User: I have a 68-residue minibinder and its target, an RNA polymerase sigma factor from Xanthomonadaceae, possibly a single domain. How does the design sit?

Target: MAIDQTDITECYRRIHRPLHNVLMRLLWDGPECQDIAHDAFVRVWNRAGTVDRAALDSLVYATALNLAKNRLRWLGLRRLVGMEHADAAQAEDASPGDSPALRQALSHLPQGQRIVLLLSDIAGFSTAEIAGMLAIPAGTVSSRRHTALRRLRIFLDDSDG

Starting binder: MKKFIKKLEKKMEKAIKKAKTAEEFFEAMEKIFNEFVDELEENGFSIEEVDRVQRREQKKAFRKFKKR

Model: Its second and third helices lie against a mostly helical surface. Binder Phe25, Phe26, Met29 and Phe33 gather around target Trp74, while binder Glu30, Asp38 and Asp51 pair with positive charges. All structures and binding effects here are computed, not measured. Each step changes the binder and is compared with the incumbent, the best design so far.

User: Val37 rests on target Asn66, and loop residue Ser46 has no steady contact. Is V37H+S46G a predicted improvement or regression?

Model: A predicted improvement, and the new incumbent. His37 hydrogen-bonds to Asn66, which binder Glu41 stops doing, and Gly46 grazes target Ala135. Either the polar ring or a more flexible loop could be responsible.

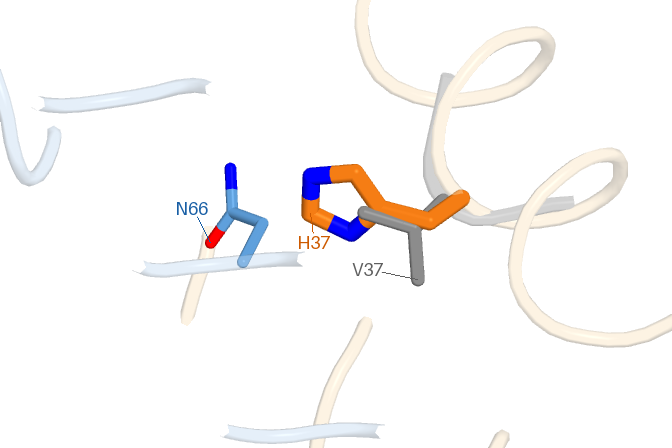
V37H beside target Asn66, with the old side chain gray, the new one orange and target residues blue. Throughout, dashed lines are the polar contacts of just the one model drawn; only those that persist from model to model count as bonds in the text.

User: Ala22 touches target Met83, and Met29 touches Trp74. Does A22I+M29R improve predicted binding?

Model: No, it makes it far worse, with no reliable pose. Crowding at 22 or charge in a greasy cluster could explain it.

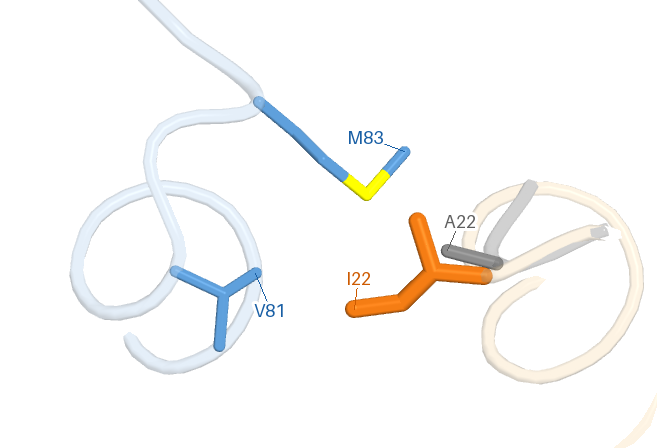
A22I, overlaid on the earlier pose, near target Val81 and Met83.

User: Asp51 forms salt bridges with target Lys69 and Arg73. With A22L+D51M, which also replaces that alanine by Met83, would modelled binding suffer?

Model: Yes, severely; the placement becomes uncertain. Methionine cannot pair with those charges, though the larger residue at 22 may also contribute.

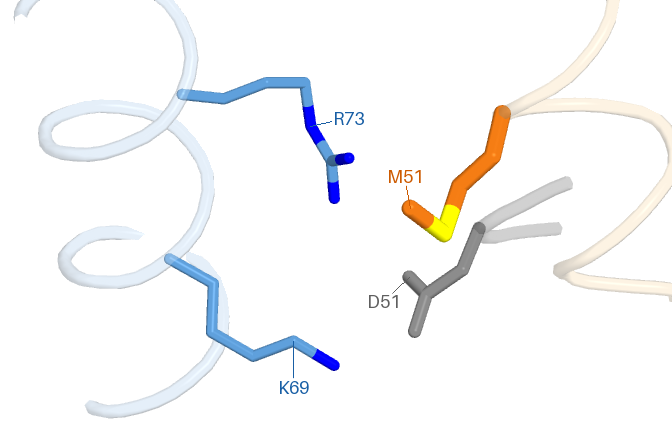
D51M, overlaid on the earlier pose, near target Lys69 and Arg73.

User: Glu39 makes no lasting target contact. Is E39D an improvement or a regression?

Model: Neither; it is predicted to perform on par, so the incumbent stays. Asp39 keeps the charge and also stays clear of the target.

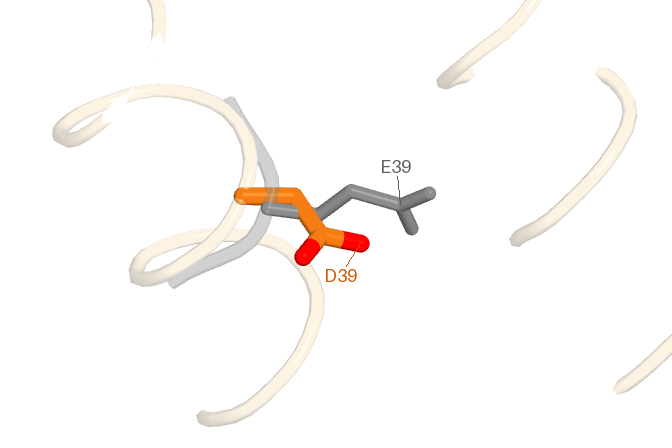
E39D, with no target residue close enough to draw.

User: Gln54 lightly brushes target Asn70 and Arg73. Does Q54F improve binding?

Model: No, the prediction is much worse and gives no dependable pose. A large nonpolar ring probably suits these polar neighbours poorly.

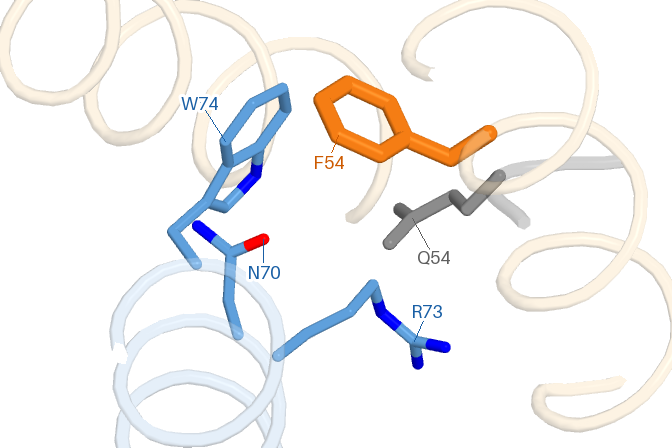
Q54F, overlaid on the earlier pose, near target Asn70, Arg73 and Trp74.

User: Phe33 leans on target Trp74. If F33Y were made, would binding suffer?

Model: Yes, heavily in the model, which cannot settle on a placement. The added hydroxyl may lack room or a partner.

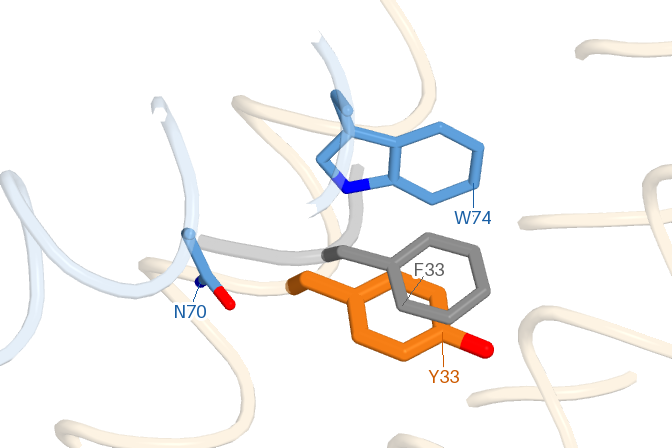
F33Y beside target Asn70 and Trp74.

User: Phe62 covers target Leu77 and Val81. Which way does F62N move the prediction?

Model: It is a large regression, with no trustworthy pose. Small, polar asparagine presumably leaves that hydrophobic patch uncovered.

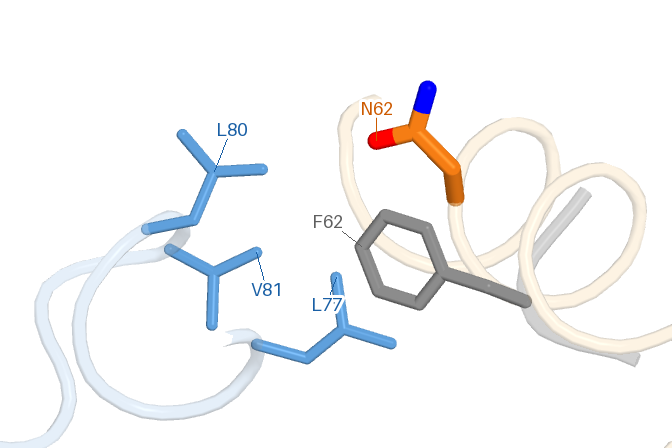
F62N, overlaid on the earlier pose, near target Leu77, Leu80 and Val81.

User: Phe26 touches target Trp74, Leu77, Arg78, Val81 and Met83. Does F26Y improve binding?

Model: No, computed binding is far worse and the docking unreliable. Burying a hydroxyl in this largely nonpolar pocket is probably costly.

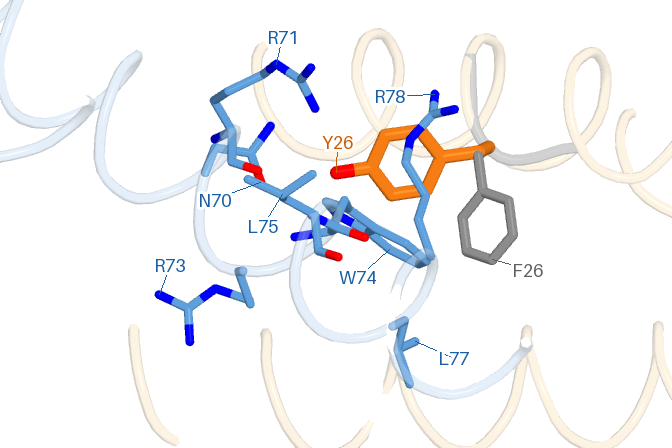
F26Y, overlaid on the earlier pose, near target residues including Trp74, Leu77 and Arg78.

User: F33L+F62I replaces the rings on target Trp74 and on Leu77 and Val81. Would binding suffer?

Model: Yes, a steep drop is predicted, without a credible pose. Both remain hydrophobic, so size or shape likely matters at one site or both.

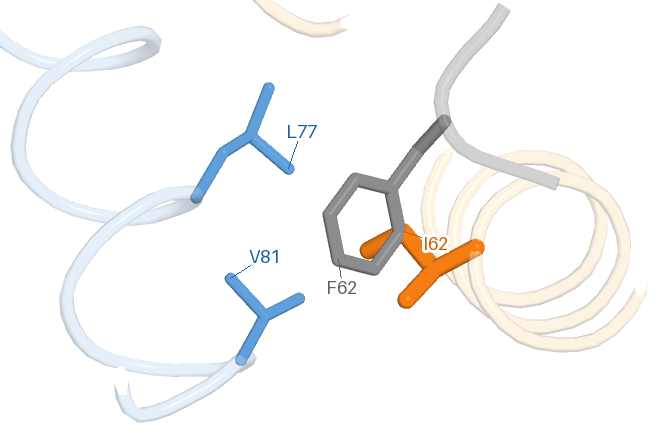
F62I beside target Leu77 and Val81.

User: Is F26W, in the pocket between target Trp74 and Met83, an improvement or a regression?

Model: A major predicted regression, with no convincing placement. Since tyrosine also fares badly, the pocket seems to fit phenylalanine with little room to spare.

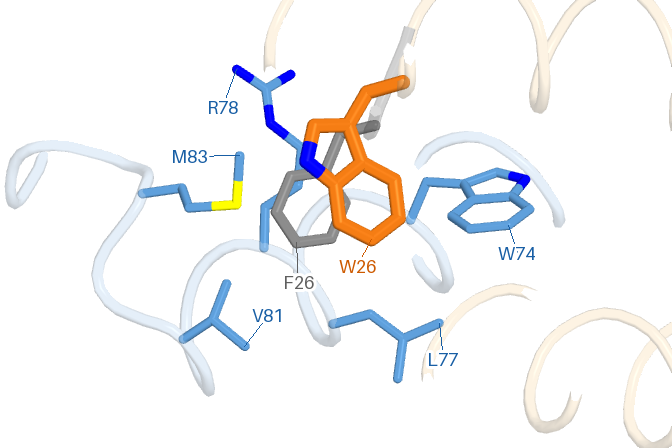
F26W among target Trp74, Leu77, Arg78, Val81 and Met83.

User: Does F33Q, replacing the ring against target Trp74, improve binding?

Model: No, it is predicted to be far worse, and the pose is uncertain. Together with tyrosine, this suggests the site favors a wholly nonpolar ring.

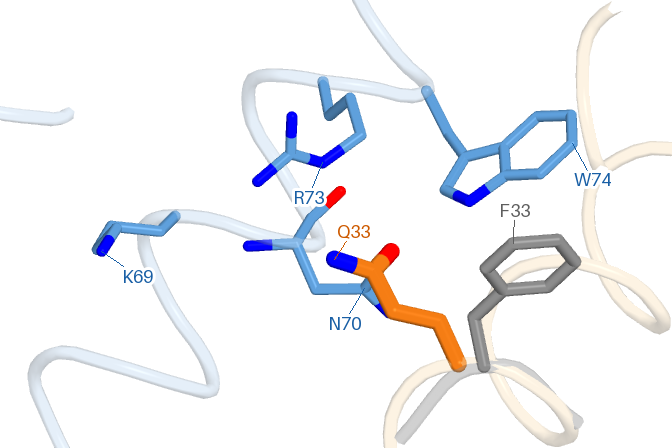
F33Q, overlaid on the earlier pose, near target Lys69, Asn70, Arg73 and Trp74.

User: Glu41 forms a salt bridge with target Arg47, which Glu42 just grazes. With E41L+E42I, would binding suffer?

Model: No, predicted binding improves greatly, making this the incumbent. Leu41 meets target Ala62 and Thr63, and Ile42 lies along Arg47. Binder Ile47 gains target Ala62 and Leu65, while His37 loses its hydrogen bond to Asn66. The new hydrophobic contact apparently outweighs the lost polar bonds, though neither change is isolated.

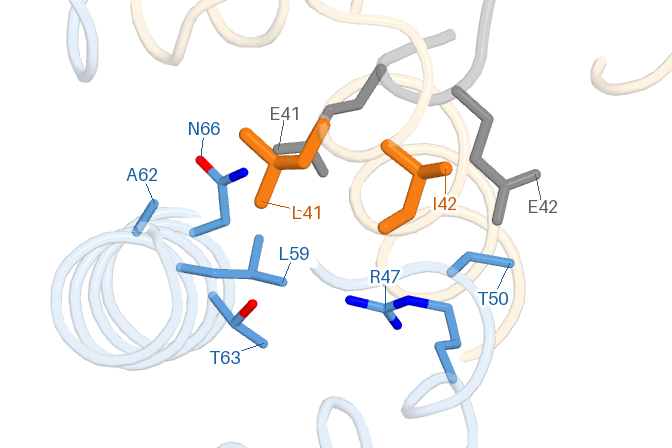
E41L+E42I near target residues including Arg47, Ala62 and Thr63.

User: His37 now lies against target Asn66 and Asn70. Is H37G an improvement or a regression?

Model: A predicted improvement, and it is carried forward. Gly37 scarcely reaches Asn66, but binder Ile47 gains target Met133, and hydrogen bonds shift: the Phe33 backbone bonds to Asn70, and Gln54 moves from Asn70 to Arg73. With histidine's bond to Asn66 already gone, removing its bulk may let the helices settle better.

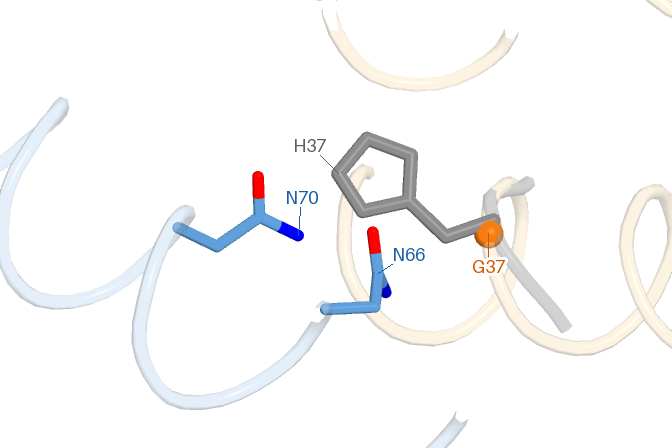
H37G beside target Asn66 and Asn70.

User: Gln54 hydrogen-bonds to target Arg73, and Arg55 skims it. Does Q54V+R55Y improve binding?

Model: No, modelled binding is much worse, with no secure pose. Valine cannot make that hydrogen bond, but Tyr55 may share the blame.

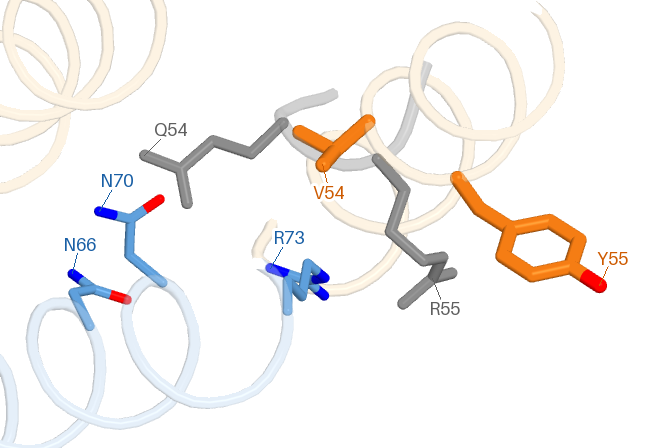
Q54V+R55Y near target Asn66, Asn70 and Arg73.

User: Q54F+F62V replaces that same glutamine and the ring over target Leu77 and Val81. Would binding suffer?

Model: Yes, greatly, according to the prediction. Phe54 touches Arg73 without a hydrogen bond, Val62 reaches only Leu77, and binder Glu30 loses its salt bridge to target Arg71. Both changes plausibly cost something.

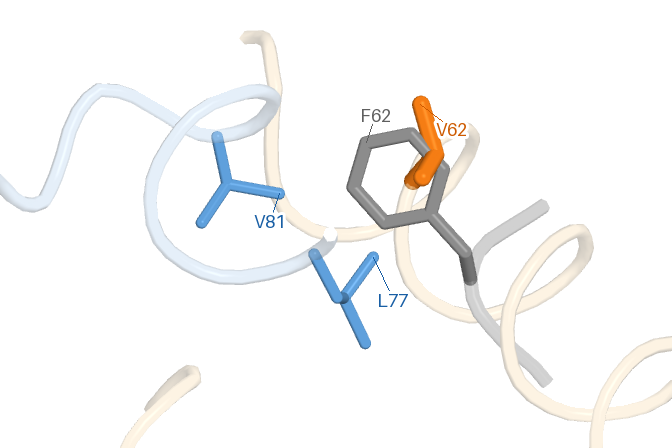
F62V near target Leu77 and Val81, with the old binder overlaid on the new pose.

User: Asp38 pairs with target Arg43 and Arg47. Glu48 pairs with Arg144 and touches Leu134 and Ile136. Is D38T+E48V an improvement or a regression?

Model: Neither; the prediction is about level, and the incumbent stands. The salt bridges vanish, but Thr38 still touches Arg43, Val48 keeps Leu134 and Ile136, and binder Ile42 gains target Leu59. Nonpolar contact may compensate.

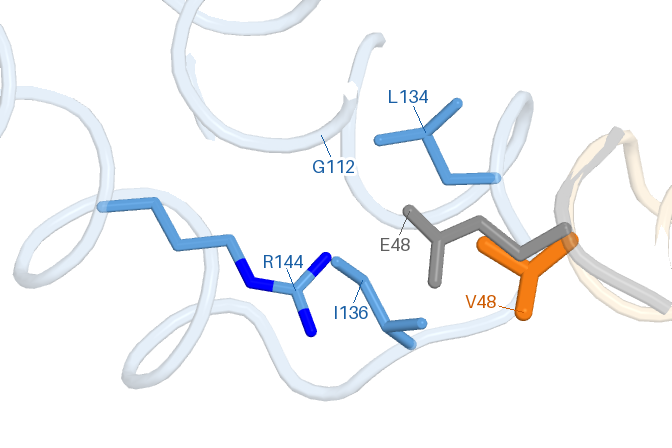
E48V near target Gly112, Leu134, Ile136 and Arg144.

User: Asn34 touches target Leu67 and hydrogen-bonds to Asn70, while Gly37 grazes Asn66. Does N34Q+G37N improve binding?

Model: No, predicted binding falls sharply. Asn37 hydrogen-bonds to Asn66 and Gln34 reaches target Arg43, but neither Gln34 nor the Phe33 backbone bonds to Asn70. The larger side chains may push the helix out of position.

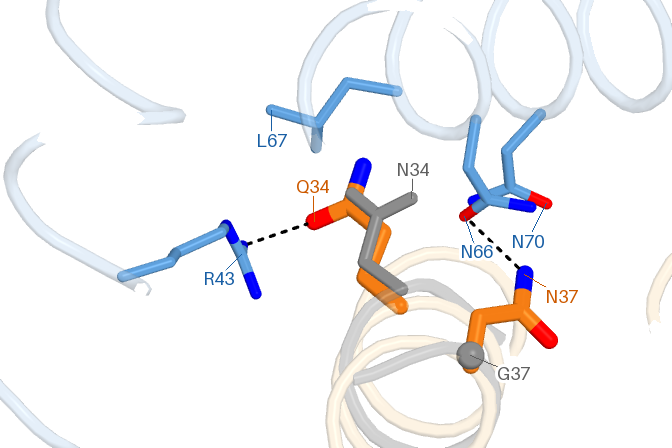
N34Q+G37N near target Arg43, Asn66, Leu67 and Asn70.

User: Which design is best overall?

Model: The one carrying V37G+E41L+E42I+S46G, predicted to bind far better than the start, with a confidently modelled interface.

Final binder: MKKFIKKLEKKMEKAIKKAKTAEEFFEAMEKIFNEFGDELLINGFGIEEVDRVQRREQKKAFRKFKKR

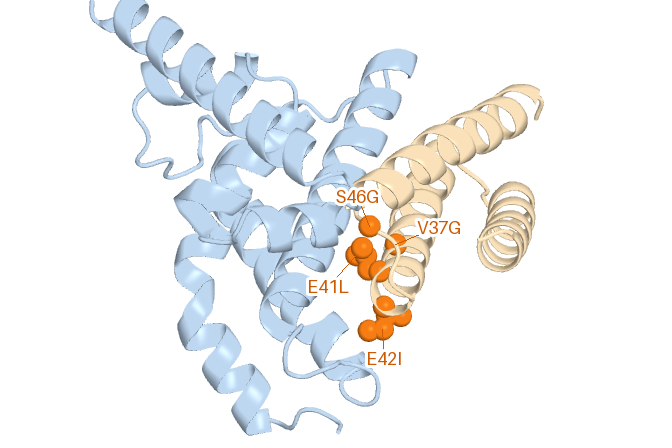
The final complex, with the target pale blue, the binder pale orange and changed side chains as orange spheres.

User: What does this target want from a binder?

Model: The predictions favor phenylalanine at binder positions 26, 33 and 62, covering the target's Trp74, Leu77 and Val81 patch. They also favor hydrophobic residues at 41 and 42, taken together, with Leu41 and Ile47 meeting target Ala62, and glycine at 37 once that pair is present.

Between these patches, the best design keeps binder Asn34 bonded to target Asn70, Gln54 to Arg73, and Asp51 paired with Lys69 and Arg73. The charges at 38 and 48 appear jointly replaceable.

The predictions argue against swapping the three phenylalanines, even for other aromatics, and against nonpolar residues at 54. Extra bulk at 22, 34 or 37, charge at 29 and loss of Asp51 also look risky, though that evidence comes mainly from paired changes.